# Fitting a helical minibinder to a DUF538 protein

The target, a DUF538 domain-containing protein from flowering plants (Mesangiospermae): MSPIPFLSAILIFFTSATTSFASADDYNILSAYQVLQQYGFPQGLLPKGVTGYELNRDTGEFSAHWNGTCKFNLEGSYSLEYKSTISGIISKERLKNLKGVSVKVLFFWLNIVEVVRDGDELQFSVGIASANFPIDNFEESPQCGCGLNCNSNSVEVQ

The starting minibinder, 66 residues long: SSLEELIDAFRKYLRQGNFPAARLVLMAIAAYLYEHGGDSDDDRRLIRELRRELRREKAEFRLHRQ

The two are predicted to dock like this:
């Protein structure tokens, strides 16, 4: 056994180490908001504070998590509620079988079950009814609690 | 009634030019009618009327913007 076989063993070791490319997997770990953008959705569909998510890219099955139920008010009488876990099936410009997202309009709760992007609009469906909203309304992610108006109280205190 | 409150809210948002809110209320009206009255001809006619109001008010709002 000469010293030269030792160098050959080192080369085999380096080759084996390079085949376990864990760092490439780290670069492919995207935030939930970046994943939305890959599928053509604005980040404002998800409130800030996602603690984790699961995605099967072959089936589109996903879930996203917050520390608790995320609630906030928008424009007068509207309340949005994201359960601490939401789930659905994501594909290019479509979210279907969505669970855990609701909006309260006055006294009536609507469960959002599908979101489809159509150009510069998003169509939200509650099963038997749908409505389109400009996609620009969803560029900023709301915060749980205060929504999009999180600094107005500090201004009022002056 | 609950339906009247929803319609009043819808028209209030139309007058304010708050079309995103008006759309949400219209979805709530449609869901309410389905749950409480089924799919009657009067219910379908009402929804078509409210959708027409939304389209008309939105179009008029754009014209005033120049």
């Amino acid at each position: 056994m000469s010293p030269i076989p030792f160098l050959s063993a080192i080369l085999i070791f380096f080759t084996s180490a390079t085949t376990s490319f864990a760092s490439a997997d780290d670069y492919n770990i995207l935030s939930a908001y970046q994943v939305l953008q890959q599928y053509g959705f604005p980040q404002g569909l998800l409130p800030k504070g996602v603690t984790g998510y699961e995605l099967n890219r072959d089936t589109g099955e996903f879930s996203a998590h917050w520390n608790g139920t995320c609630k906030f008010n928008l424009e007068g009488s509207y309340s949005l509620e994201y359960k601490s876990t939401i789930s659905g099936i994501i594909s290019k410009e479509r979210l279907k079988n969505l669970k855990g997202v609701s909006v309260k309009v006055l006294f009536f709760w609507l469960n959002i079950v599908e979101v489809v992007r159509d150009g510069d609009e998003l169509q939200f469906s509650v099963g038997i009814a749908s409505a389109n909203f400009p996609i620009d309304n969803f560029e900023e992610s709301p915060q749980c609690g205060c929504g999009l108006n999180c600094n107005s109280n500090s201004v009022e205190v002056q | 009634s609950s339906l009247e409150e929803l319609i009043d809210a819808f028209r209030k948002y139309l007058r304010q030019g708050n079309f995103p809110a008006a759309r949400l209320v219209l979805m709530a009206i449609a869901a309410y009618l389905y749950e409480h009255g089924g799919d009657s001809d009067d219910d379908r006619r009402l929804i078509r009327e409210l959708r027409r109001e939304l389209r008309r008010e939105k179009a008029e709002f754009r014209l005033h913007r120049q």

The site is a largely hydrophobic surface of strands and loops. At the start, binder helix 2 lies across target V105, F108, L110 and the stretch from V126 to F133. Helix 1 meets target F107, and both helices touch target Y78.

Every effect described here is judged from a computed structure of the complex, with nothing measured at the bench. Each trial is compared with the baseline, the best design so far, and mutations carry forward only when the variant ranks better.

## The helix faces near target V105 to F108

What does S2→A do at the start of helix 1? Predicted affinity is essentially unchanged. The serine rests against target F107, while the alanine has no lasting partner, and binder A31 also loses touch with target F108. Those contacts appear dispensable in the starting design.

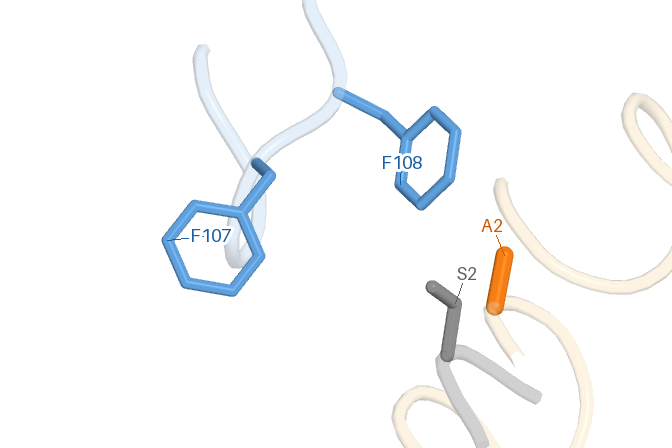
S2→A near target F107 and F108, with the old side chain in gray, the new one in orange and target residues in blue. Here and below, any dashes link polar atoms that lie close in one sampled model; the description keeps to bonds found in a majority of the models.

How does A28→V fare in helix 2? It ranks worse. The alanine sits against target V105 and L110, and the valine variant cannot be placed reliably on the target. Valine suits these neighbors chemically, but its branched side chain probably needs more room than they leave.

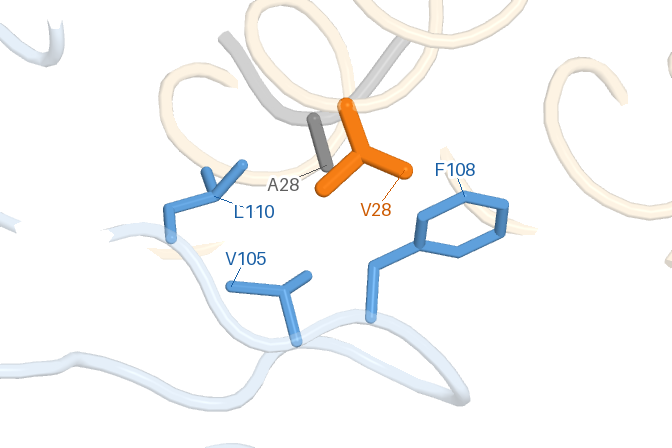
A28→V with target V105, F108 and L110.

What follows from A9→L in helix 1? Predicted affinity decreases. The alanine only grazes target L106, and with leucine no dependable binding arrangement emerges. The contacts do not reveal why, but a hydrophobic neighbor is no guarantee that more hydrophobic bulk will help.

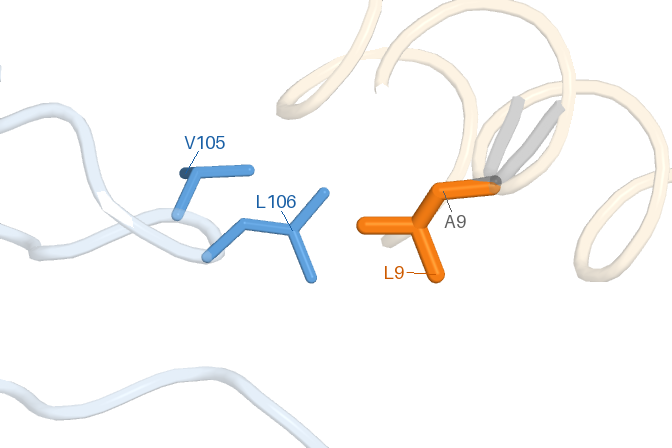
A9→L, laid onto the earlier design's pose, beside target V105 and L106.

What happens with L6→F/Y32→A, one mutation in each helix? The pair is predicted to destabilize the complex. In the baseline, L6 meets target F107 and Y32 meets target F108, while the variant's placement is uncertain. Losing the tyrosine ring could remove useful aromatic packing, although neither mutation is tested alone.

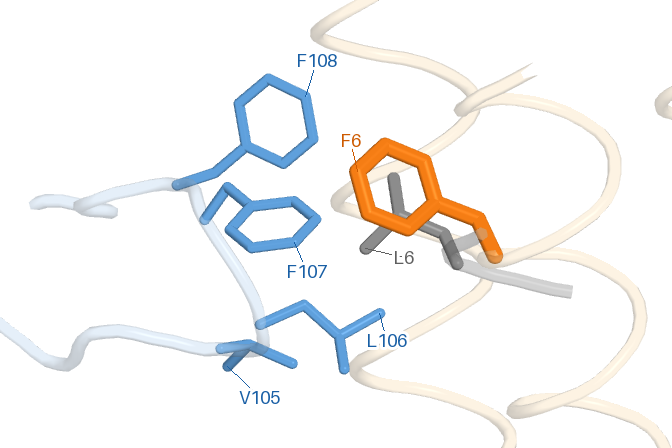
L6→F beside target V105, L106, F107 and F108.

## Along helix 2

How does A30→Q affect the design? Predicted affinity increases, and this variant becomes the baseline. The alanine only brushes target I128 and A129, whereas glutamine settles against A129. Its longer reach plausibly fills a gap, outweighing the contacts lost between binder R23 and target A131 and between binder A28 and target L110.

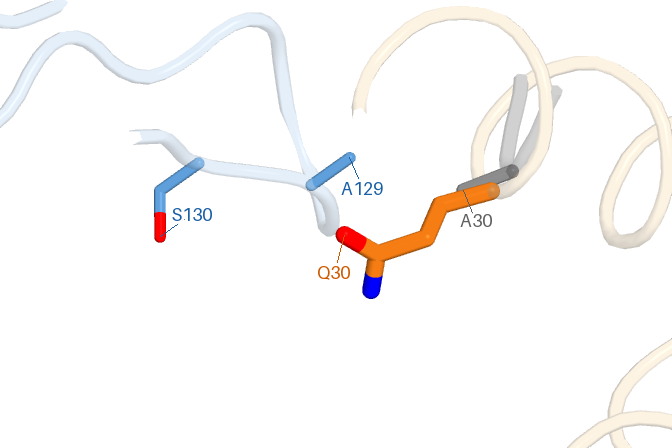
A30→Q with target A129 and S130.

What does A28→W do to the middle of the helix? The design ranks far worse. The alanine's methyl group lies against target V105, and with tryptophan there is no convincing model of the complex. Together with the valine result, this suggests that the helix approaches the target too closely here for a larger side chain.

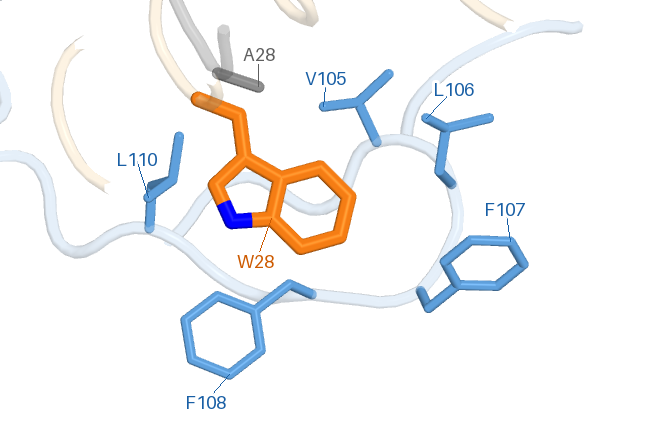
A28→W with target V105, F108, L110 and nearby residues.

How do the polar replacements L24→E/A31→Q fare? They are predicted to diminish binding sharply. Baseline L24 contacts target Y78 and F133, and A31 contacts target F108, but the variant finds no well-defined position. Burying a carboxylate between aromatic rings is a likely cost, though the glutamine may contribute too.

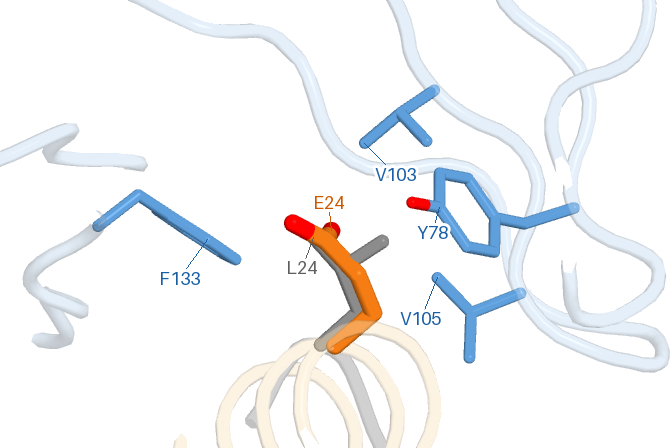
L24→E, laid onto the earlier design's pose, among target Y78, V103, V105 and F133.

## Across the face of both helices

What comes of A9→E/L26→H, in helices 1 and 2? The predicted effect is positive, and both mutations join the baseline. E9 touches target L106, as A9 does by this stage, while neither residue at binder position 26 keeps a target contact. Binder Y13 gains a hydrogen bond to the backbone of target S77, and binder R23 leaves target F133. Glutamate may suit this edge better than leucine because it combines a nonpolar stem with a polar tip, but the credit belongs to the pair.

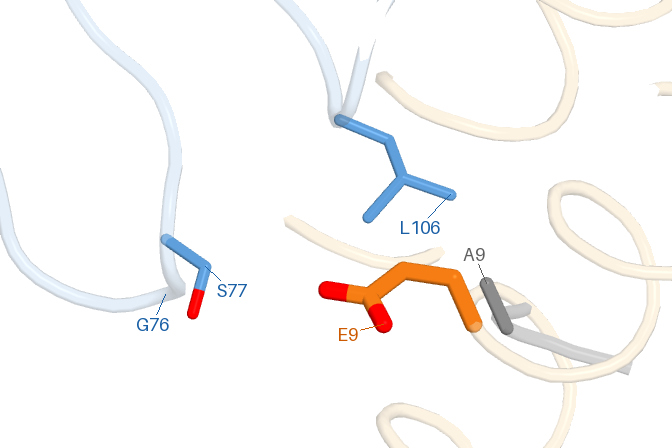
A9→E near target G76, S77 and L106.

What is the effect of A31→K in helix 2? The ranking holds about level, so the baseline stays. Lysine lies against target F108 as alanine does, although binder L6 loses target L106 and binder L24 loses target V105. Its flexible carbon chain may cover the ring while the charge points toward water.

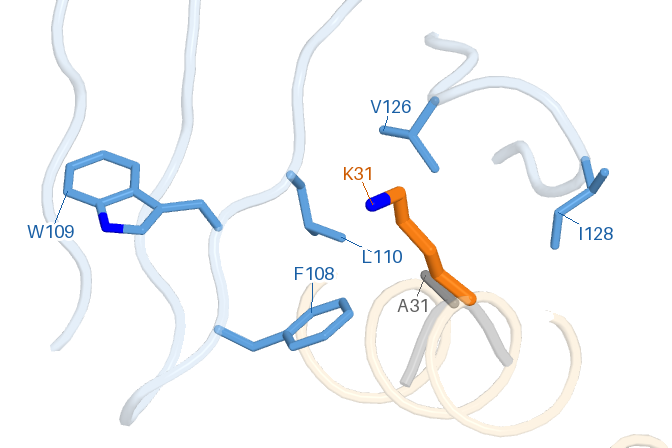
A31→K with target F108, W109, L110, V126 and I128.

How does helix 1 respond to L6→W? Predicted affinity decreases steeply. The leucine fits against target L106 and F107, whereas the tryptophan variant has no trustworthy bound position. The rigid double ring may be too large for the space beside these residues.

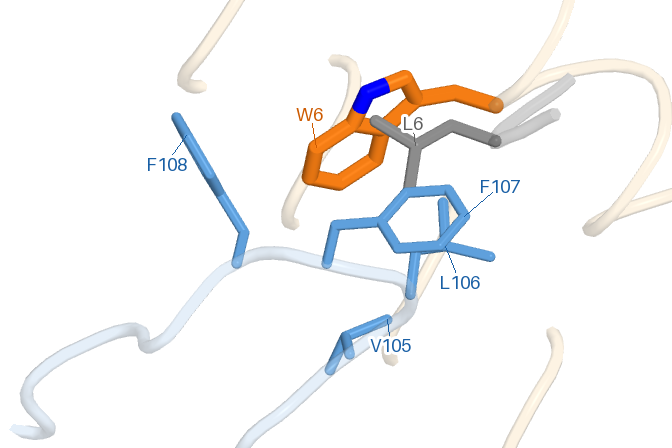
L6→W beside target V105, L106, F107 and F108.

What do two aromatic residues, M27→W/Q30→F, do to helix 2? They are predicted to destabilize the complex severely. M27 spreads over target V126, A129, S130 and A131, and Q30 also meets A129. After the mutations, the binder's placement is unresolved. Rigid rings probably follow this surface less well than flexible chains, though either mutation could be responsible.

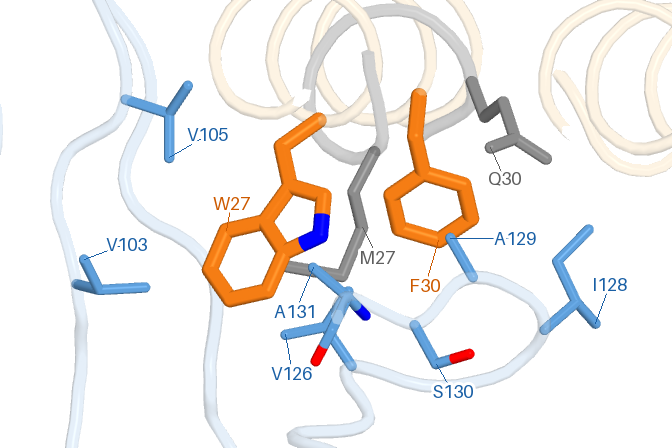
M27→W/Q30→F with target V126, I128, A129, S130, A131 and nearby residues.

How do the conservative mutations S2→T/E9→Q play out in helix 1? The design ranks worse. T2 keeps the serine's contact with target F107 and adds F108, but Q9 only skims target L106. Binder L6 and Y32 also lose target F107, and binder A31 loses target F108. The packing seems to loosen across both helices, with neither mutation isolated as the cause.

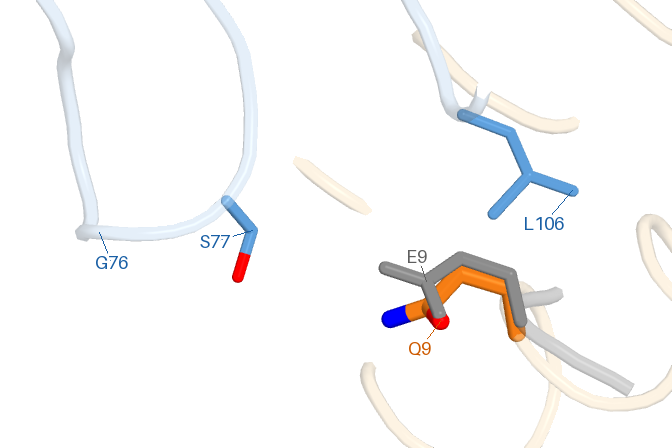
E9→Q near target G76, S77 and L106.

What about S2→W, near the binder's amino terminus? The predicted effect is negative. Tryptophan touches target F107 just as serine does, so the contacts leave the decline unexplained. The much larger side chain gains no additional partner.

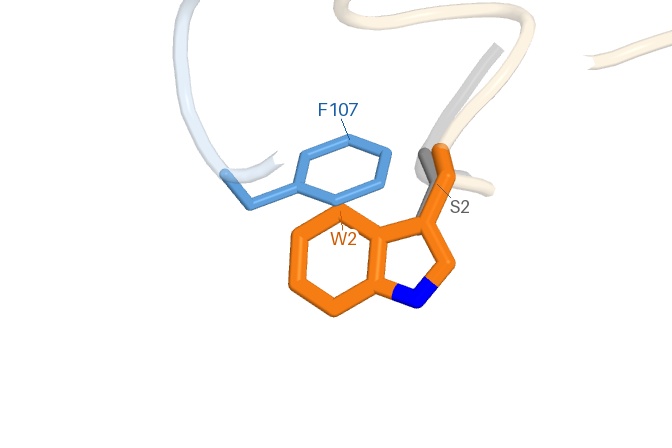
S2→W beside target F107.

Where does L6→F/R23→Q, spanning both helices, leave the design? Predicted affinity stays about the same, and neither mutation is kept. F6 adds target V105 and F108 to the leucine's partners, L106 and F107. Q23 retains the arginine's contact with target A131, and also touches N132 and hydrogen-bonds to its backbone. The broader contact brings no net gain, perhaps because other costs offset it.

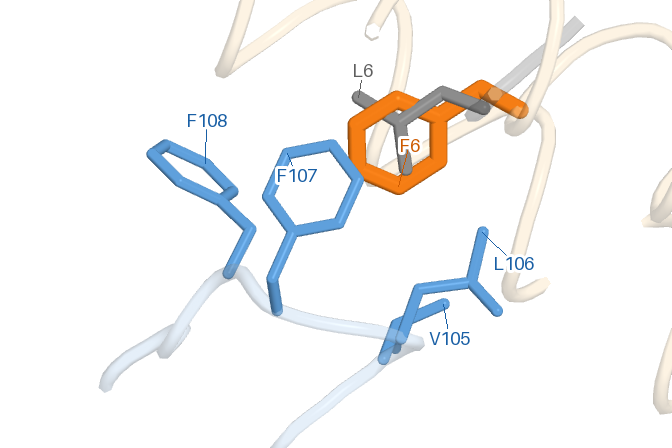
L6→F with target V105, L106, F107 and F108.

## Helix 1 and the binder's periphery

What happens when Y13→S shortens a helix 1 side chain? It is predicted to boost binding and enters the baseline. The tyrosine hydrogen-bonds to the backbone of target S77, while serine bonds to target Y78. Binder E9 now both lies against and hydrogen-bonds to Y78, and binder N18 bonds to target E75. Removing the ring may let this polar network form, compensating as binder S2 loses target F107 and binder L6 draws back from L106 and F107.

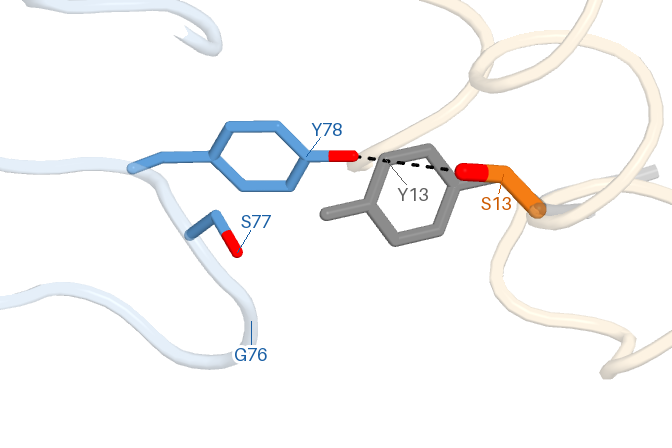
Y13→S with target G76, S77 and Y78.

How does L6→F/F10→H fare in the same helix? The predicted effect is strongly negative. L6 now only grazes target V105 and L106, whereas F6 engages both, plus F108. Neither residue at binder position 10 holds a target contact. However, E9's packing and S13's hydrogen bond with target Y78 disappear, as does the bond from binder N18 to target E75. F10 may support the binder's own fold, but the trial cannot separate the two mutations.

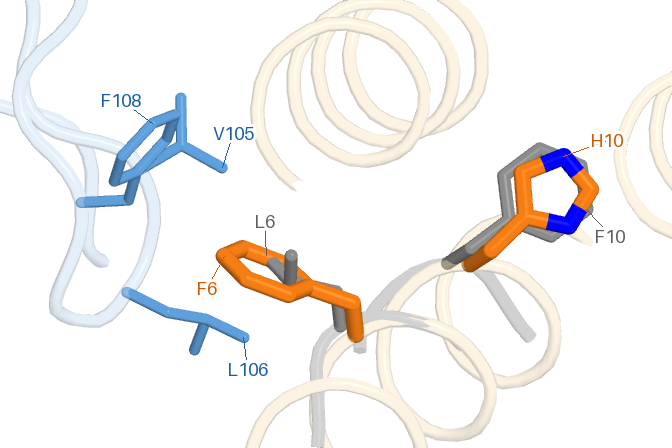
L6→F/F10→H with target V105, L106 and F108.

What does D39→L do in a binder loop? The predicted effect is neutral, and the baseline keeps its aspartate. Neither side chain has a persistent partner on the target, which fits the outcome. Binder S2, L6 and Y32 all gain contact with target F107, suggesting that touching this ring adds little by itself.

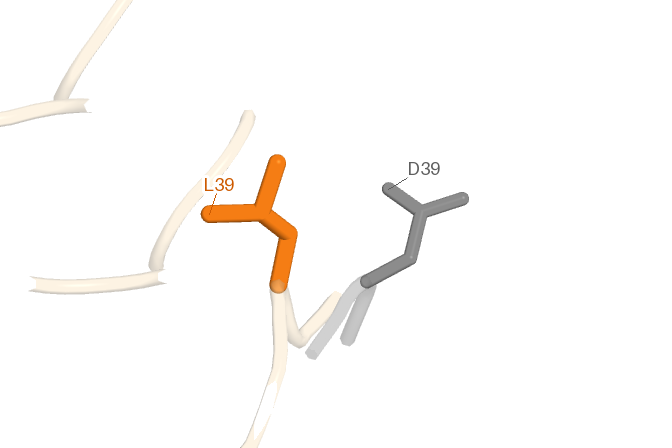
D39→L, with no target residue close enough to draw.

## The start of helix 2

What results from P20→D/R23→K? The pair is predicted to stabilize the complex, and both mutations are kept. D20 preserves the proline's contact with target F133 and adds a hydrogen bond to target N137. K23 maintains the arginine's bond to the backbone of target N132 and also leans on F133. Aspartate generally suits the start of a helix, and lysine's carbon chain can cover a ring, so either or both may contribute.

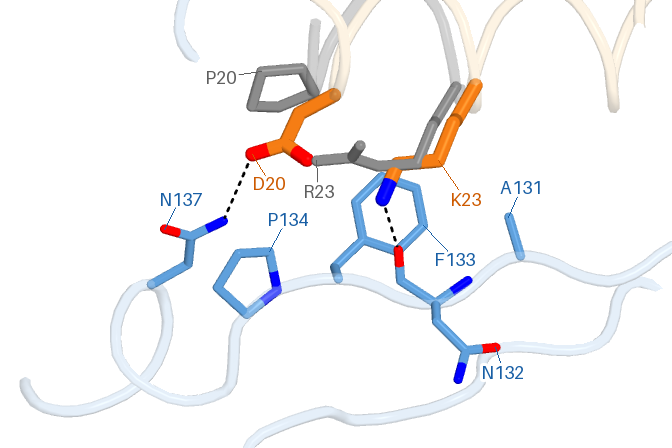
P20→D/R23→K with target A131, N132, F133, P134 and N137.

## The whole interface

The best design overall carries A9→E/Y13→S/P20→D/R23→K/L26→H/A30→Q. It ranks far better than the start, and its interface is predicted with confidence.

Its sequence: SSLEELIDEFRKSLRQGNFDAAKLVHMAIQAYLYEHGGDSDDDRRLIRELRRELRREKAEFRLHRQ

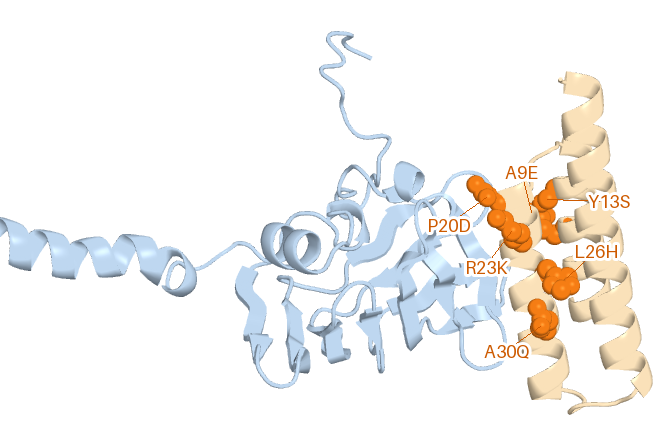
The final complex, with the target in pale blue, the binder in pale orange and side chains that differ from the start as orange spheres.

The predictions favor a closely fitted hydrophobic face on helix 2. Binder A21, L24 and V25 together cover target Y78, V103 and V105. A small A28 fits against target V105 and L110, and a flexible M27 follows target V126 and A129 to A131, with Q30 also reaching A129. Farther along, binder A31, Y32 and E35 surround target F108, while Y34 meets target I128.

At the edges, the predictions favor polar side chains that can both pack and hydrogen-bond: binder E9 at target Y78, and binder D20 and K23 around target N132, F133 and N137. These arrive in paired mutations, so the clearest individual evidence supports a longer glutamine at binder position 30 and a short serine at 13, although S13 is not among the final design's direct contacts.

The predictions mainly disfavor added hydrophobic bulk on the binder: valine or tryptophan at 28, tryptophan at 2 or 6, leucine at 9, and aromatic rings at 27 and 30 together. Paired trials also counsel against putting a charge at 24 or replacing F10 or Y32. The best-ranked approach preserves the snug hydrophobic center and adjusts the reach and hydrogen bonding of the residues around it.